An arginine sits among mostly nonpolar strand residues at this site on a bacterial protein containing a biotin carboxyl carrier domain. The binder is a 120-residue nanobody. Every structure and outcome here is computed, with nothing measured in a lab.

Target sequence: MVGTFYRRPAPDRPPFVEIGQDVGPDDAVCLVEVMKLFNTIVAGQAGRIVEICVEDATPVAVGQVLVRIDPAD

Starting nanobody: EVQLVESGGGLVQPGGSLRLSCTTSTSILDIDLLGWYRQAPGKQRELVASITLGGVTNYADSMKGRFTISRDNARNTVFLEMNNLTTEDTAVYYCNAEIHANYYIVLDYWGQGTQVTVSS

Here is the predicted structure of the unmutated complex.
Amino acid sequence: MVGTFYRRPAPDRPPFVEIGQDVGPDDAVCLVEVMKLFNTIVAGQAGRIVEICVEDATPVAVGQVLVRIDPAD
Amino acid sequence: EVQLVESGGGLVQPGGSLRLSCTTSTSILDIDLLGWYRQAPGKQRELVASITLGGVTNYADSMKGRFTISRDNARNTVFLEMNNLTTEDTAVYYCNAEIHANYYIVLDYWGQGTQVTVSS
Repeated sequence: MVGTFYRRPAPDRPPFVEIGQDVGPDDAVCLVEVMKLFNTIVAGQAGRIVEICVEDATPVAVGQVLVRIDPAD
Repeated sequence: EVQLVESGGGLVQPGGSLRLSCTTSTSILDIDLLGWYRQAPGKQRELVASITLGGVTNYADSMKGRFTISRDNARNTVFLEMNNLTTEDTAVYYCNAEIHANYYIVLDYWGQGTQVTVSS
């Protein structure tokens, strides 16, 4: 299954996160659209964003790593 | 939280061998991917080898079959056996653990690294 990765909630809005930003477990980090259904992806763990692995508006596979986080203690 | 402790680095002559160990604070059965990376001065950190929970290994092409990653689940340890070392293998070697927070988000845990120096 293939979806589309988005860094921002809408084209005229800022990105959810930037590299170096601290996030909590429930903070949104990106959207993935699959078959016109938009899923907000949360960090899942407190930490710091260290990599955003794909460009905005890029096709991605299910389970493809999109964001890497260095976890907080 | 996952803590990783590397050991086994040191000074070795060209053509020599070293075995690196990485001991984890949690069961390695709970870690999706274990790996070794290295970083030489002035270069970017690069993958050396990785091993999945199921034992599937992956090696960077530049290792040319000289390196072997393995795991000991009972001792919560991952190893890197390095053979036929050259001066180009001189670097700090880091242990890495990847745990998926969800489908798309990976948590990366890193050790502090162990120095490997290959010199005459």

Numbering runs sequentially along each chain rather than following an antibody scheme. The starting design, the first running best, meets the target through its CDR3 loop. Binder residues Tyr104, Val106 and Asp108 form backbone hydrogen bonds along target Leu66, Val67 and Ile69, while binder Glu98 and Asp108 form salt bridges with target Arg68.

## Variant 1: position 105

With alanine in place of Ile105, the binder is predicted to perform worse than the running best. The isoleucine rests against target Ile41, Val67 and Ile69, whereas the variant has no reliable placement. A methyl group is probably too small to cover this hydrophobic patch.

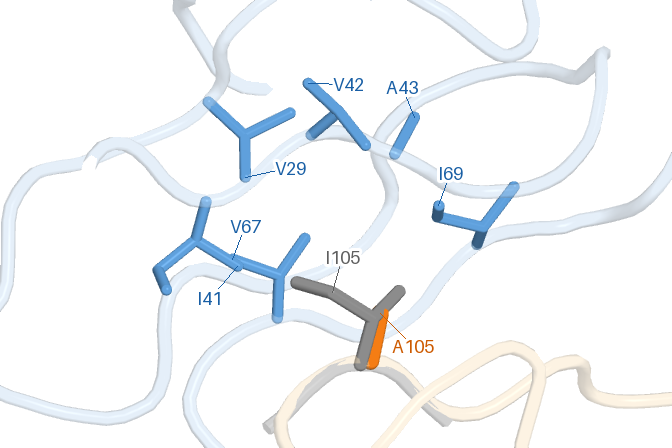
Alanine in place of Ile105 near target Ile41, Val67 and Ile69, with the old side chain gray, the new one orange and target residues blue. These views use one predicted model apiece and draw its polar contacts as dashes; the text counts only contacts that most of the models share.

## Variant 2: position 106

According to the prediction, phenylalanine in place of Val106 makes the binder worse at holding the target. Valine lies against target Val65 and Arg68, and the variant's position is uncertain. A bulky ring may crowd the backbone pairing beside it.

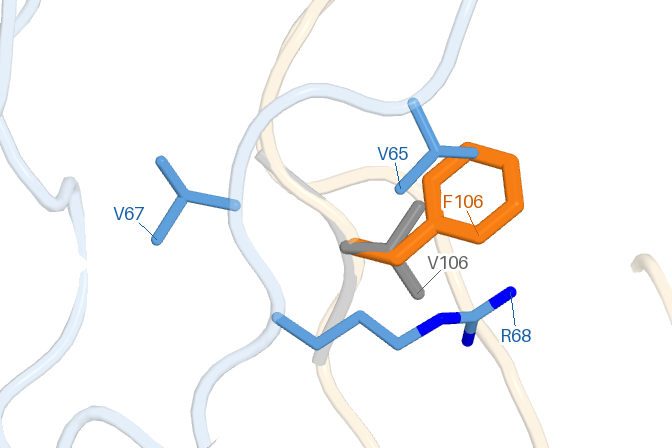
Phenylalanine in place of Val106, near target Val65, Val67 and Arg68.

## Variant 3: position 107

Glutamate in place of Leu107 gives lower predicted affinity than the running best. Leucine touches target Gln45, Ile69 and Pro71, while the variant finds no convincing fit. Burying a charge against this largely nonpolar surface is likely costly.

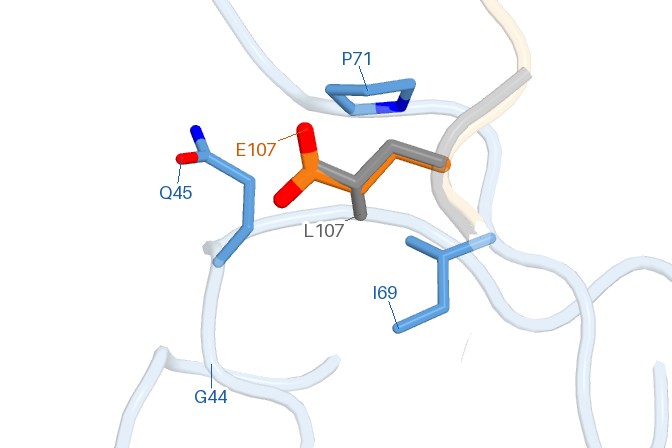
Glutamate in place of Leu107, near target Gln45, Ile69 and Pro71.

## Variant 4: positions 107 and 109

With glutamate in place of Leu107 and phenylalanine in place of Tyr109, predicted affinity decreases from the running best. The original residues both touch target Pro71; the new contacts are uncertain. Glutamate already fares poorly alone, so this says little about phenylalanine.

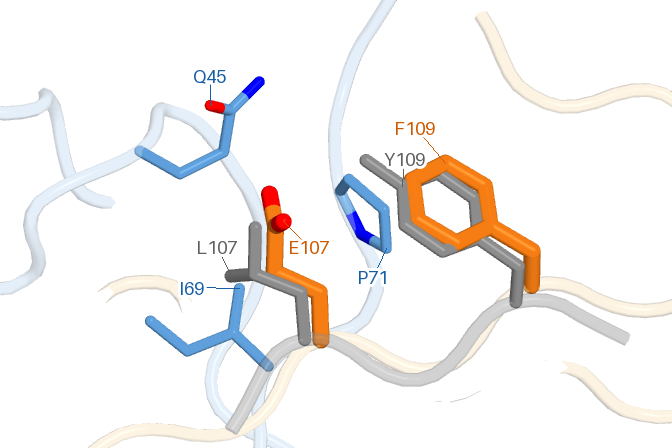
Glutamate in place of Leu107 and phenylalanine in place of Tyr109, near target Gln45, Ile69 and Pro71.

## Variant 5: positions 29 and 52

With serine in place of both Leu29 and Thr52, affinity is estimated to be close to that of the running best. These CDR1 and CDR2 positions make no consistent target contact before or after, which probably explains the similarity. Neither substitution is kept.

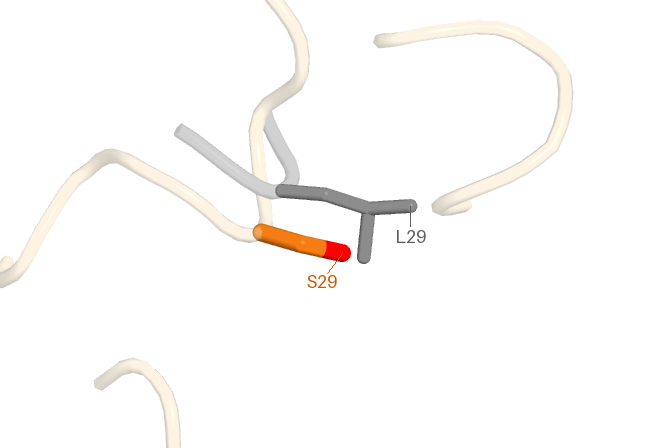
Serine in place of Leu29, with no target residue close enough to draw.

## Variant 6: position 104

The form with serine in place of Tyr104 is predicted to perform worse than the running best. Tyrosine lies across target Val32, Ile41 and Leu66, and the variant cannot be placed with confidence. Small, polar serine presumably leaves these hydrophobic residues uncovered.

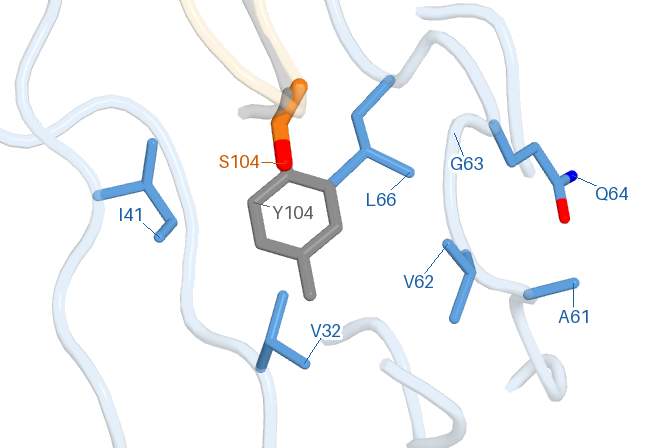
Serine in place of Tyr104, near target Val32, Ile41 and Leu66.

## Variant 7: positions 105 and 109

Tyrosine in place of Ile105, with phenylalanine in place of Tyr109, makes the binder far worse at holding the target in the prediction. No dependable arrangement replaces the original contacts. Tyrosine may be too large for the patch at target Ile41, Val67 and Ile69, though neither substitution is tested alone.

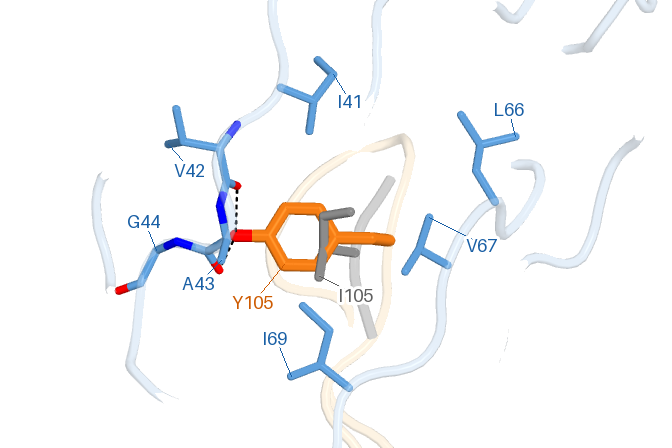
Tyrosine in place of Ile105, near target Ile41, Val67 and Ile69.

## Variant 8: positions 106 and 107

Glutamine in place of Val106 and isoleucine in place of Leu107 give lower computed affinity than the running best. The binding geometry becomes uncertain. Longer, polar glutamine may suit target Val65 poorly, while isoleucine keeps leucine's size and character, but their effects are not separated here.

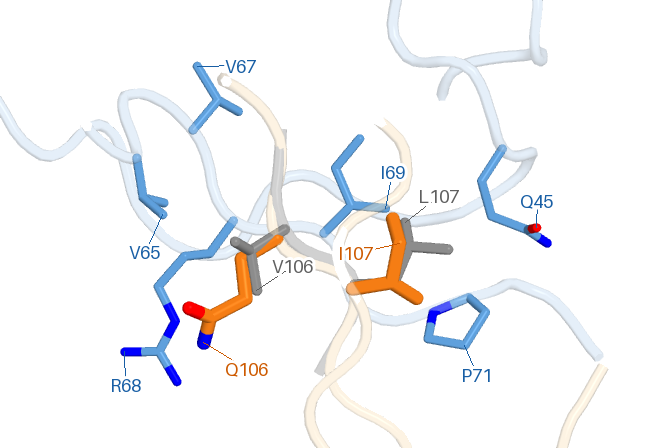
Glutamine in place of Val106 and isoleucine in place of Leu107, near target Val65, Arg68, Ile69 and Pro71.

## Variant 9: position 109

With leucine in place of Tyr109, modelled affinity decreases relative to the running best. Tyrosine rests on target Pro71, and the variant has no trustworthy placement. Aromatic rings stack well on proline, which branched leucine may be unable to imitate.

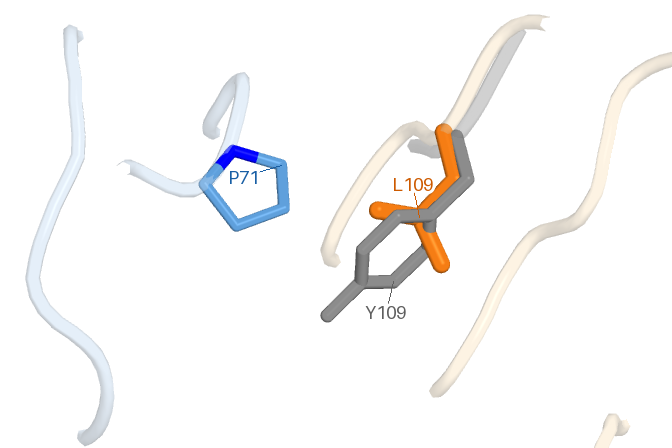
Leucine in place of Tyr109, near target Pro71.

## Variant 10: position 109

With glycine in place of Tyr109, affinity is estimated to be lower than that of the running best. The complex is again uncertain. Glycine offers target Pro71 no side chain and may also loosen the loop.

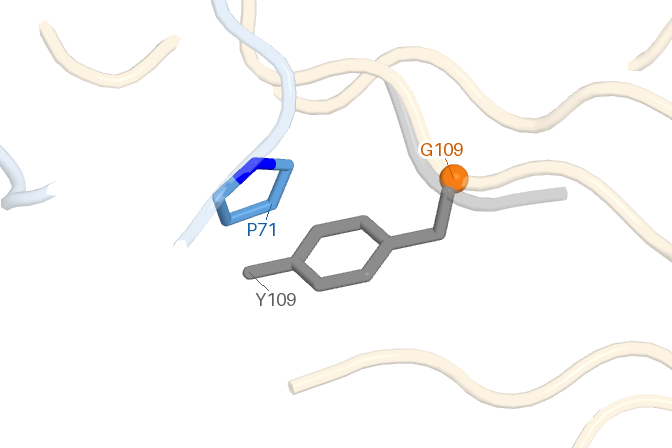
Glycine in place of Tyr109, near target Pro71.

## Variant 11: positions 104 and 107

The form with arginine in place of Tyr104 and isoleucine in place of Leu107 is expected to perform worse than the running best. Its contacts cannot be established. Charged, flexible arginine seems a poor partner for target Val32, Ile41 and Leu66, although it is not tested alone.

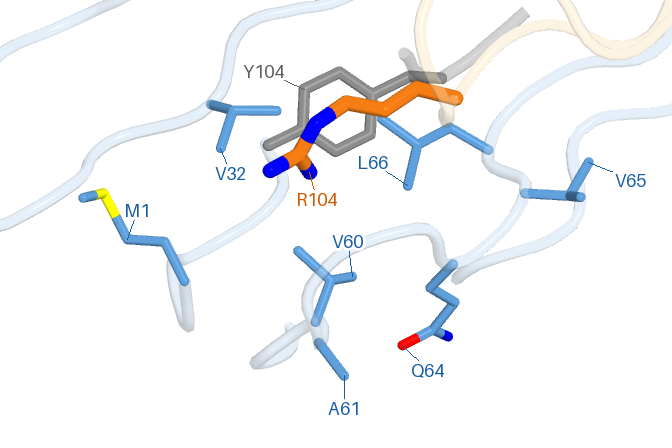
Arginine in place of Tyr104, near target Val32 and Leu66.

## Variant 12: positions 106 and 107

According to the prediction, alanine in place of Val106 and isoleucine in place of Leu107 make the binder better at holding the target. Alanine retains the contacts with target Val65 and Arg68 and the backbone bonds to Val67 and Ile69. Isoleucine still touches target Gln45, Ile69 and Pro71, and binder His100 now reaches target Val65.

The smaller residue may let the loop settle closer, and isoleucine favors an extended backbone, but neither can take sole credit. Isoleucine's acceptance here suggests that glutamine and arginine were the liabilities in variants 8 and 11. Both substitutions enter the running best.

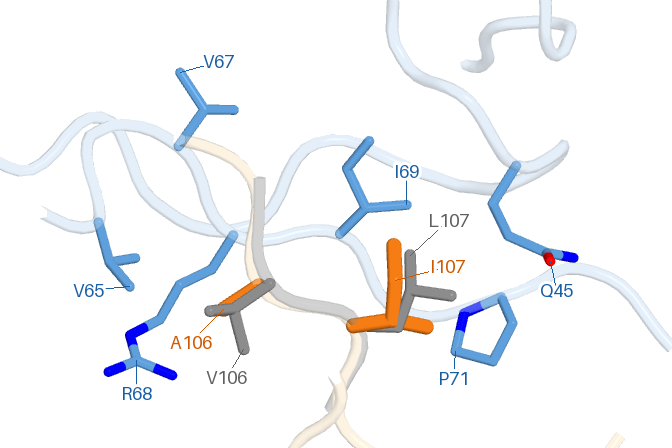
Alanine in place of Val106 and isoleucine in place of Leu107, near target Val65, Arg68, Ile69 and Pro71.

## Variant 13: position 101

Isoleucine in place of Ala101 gives higher predicted affinity than the running best. Alanine only grazes target Ala43, whereas isoleucine settles against target Gly44. Glycine leaves its backbone accessible, and the larger side chain plausibly fills the space there. The substitution is carried forward.

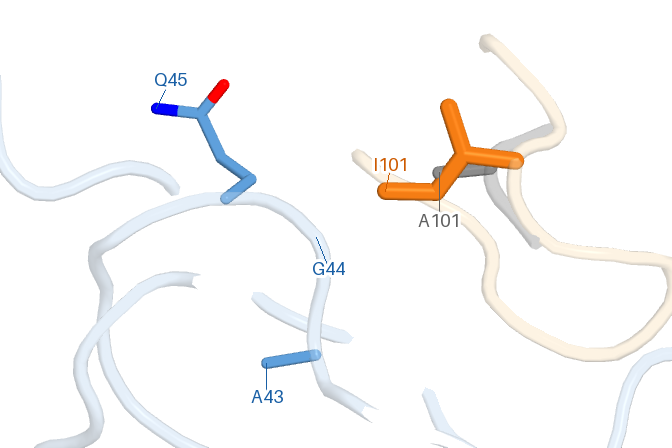
Isoleucine in place of Ala101, near target Ala43, Gly44 and Gln45.

## Variant 14: position 108

With valine in place of Asp108, predicted affinity increases greatly over the running best. Aspartate forms a salt bridge with target Arg68 but also sits near the negative charge of target Asp70. Valine keeps the backbone bond to target Ile69 and lies against Arg68, which binder Ala106 no longer touches.

Relief from repulsion, nonpolar packing and valine's preference for strands may together outweigh the lost salt bridge, especially as binder Glu98 still pairs with Arg68. Valine joins the running best.

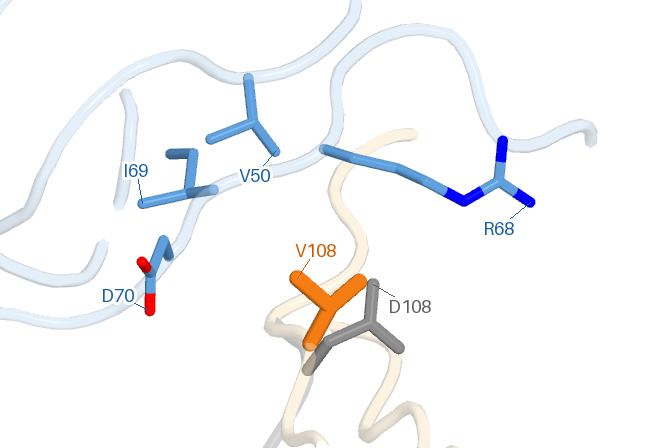
Valine in place of Asp108, near target Arg68, Ile69 and Asp70.

## Variant 15: positions 104 and 105

With phenylalanine in place of Tyr104 and leucine in place of Ile105, affinity is estimated to be lower than that of the running best. Phenylalanine keeps most of tyrosine's contacts but trades target Val62, which the running best now touches, for Val2. Leucine loses target Ile69 and gains Val29 and Ala43. Precise shape may matter beyond hydrophobicity, though the contacts do not show which substitution is responsible. Neither is kept.

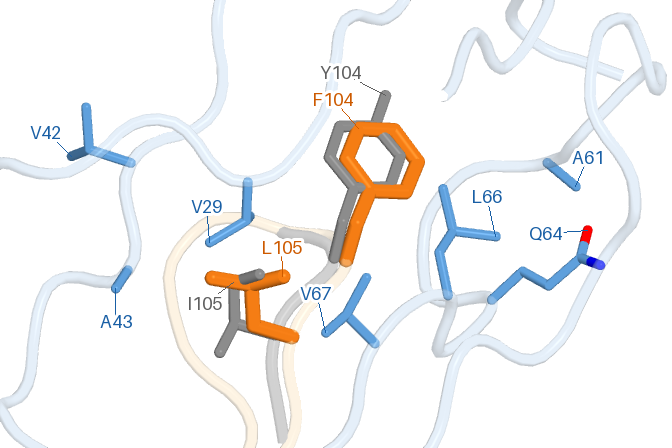
Phenylalanine in place of Tyr104 and leucine in place of Ile105, near target Val29, Ala43, Leu66 and Val67.

## Variant 16: position 105

The form with serine in place of Ile105 is predicted to perform far worse than the running best. Serine hydrogen-bonds to the backbone of target Ala43 but gives up the packing on Ile41, Val67 and Ile69, and binder Ile107 also loses target Ile69. The polar bond apparently cannot repay that loss, so isoleucine stays.

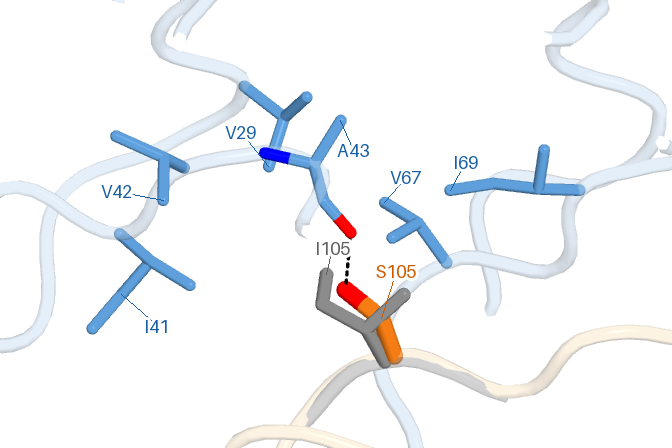
Serine in place of Ile105, near target Ile41, Ala43, Val67 and Ile69.

## What the predictions favor

The best design overall is variant 14, carrying Ile101, Ala106, Ile107 and Val108. It ranks far above the start, with a confidently predicted interface.

Final nanobody: EVQLVESGGGLVQPGGSLRLSCTTSTSILDIDLLGWYRQAPGKQRELVASITLGGVTNYADSMKGRFTISRDNARNTVFLEMNNLTTEDTAVYYCNAEIHINYYIAIVYWGQGTQVTVSS

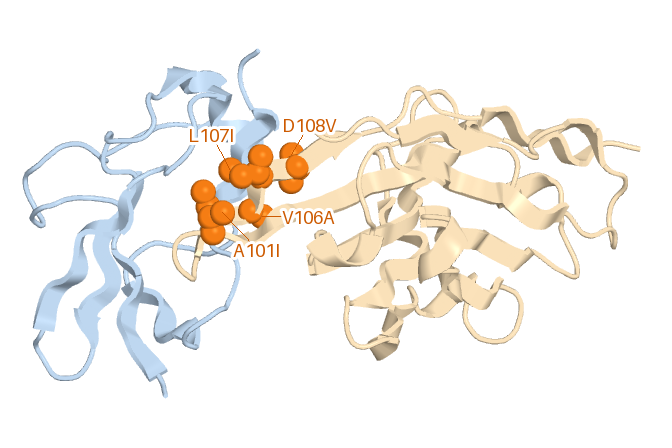
The final complex, with the target pale blue, the binder pale orange and side chains that differ from the start as orange spheres.

The predictions favor a CDR3 that pairs its backbone with target Leu66, Val67 and Ile69 and covers the neighboring surface with closely fitted, mostly nonpolar side chains. On the binder, that means tyrosine at 104 over target Val32, Ile41 and Leu66, isoleucine at 105 against Ile41, Val67 and Ile69, and tyrosine at 109 on Pro71. Small alanine at 106 works together with isoleucine at 107, isoleucine at 101 reaches target Gly44, and valine at 108 suits Arg68. Binder Glu98 and Asn102, neither of them varied, keep their polar links to target Arg68 and the Val42 backbone.

The predictions disfavor shrinking the side chains at 104, 105 or 109, adding bulk at 106, and placing an acid at 107 or 108, even one that forms a salt bridge.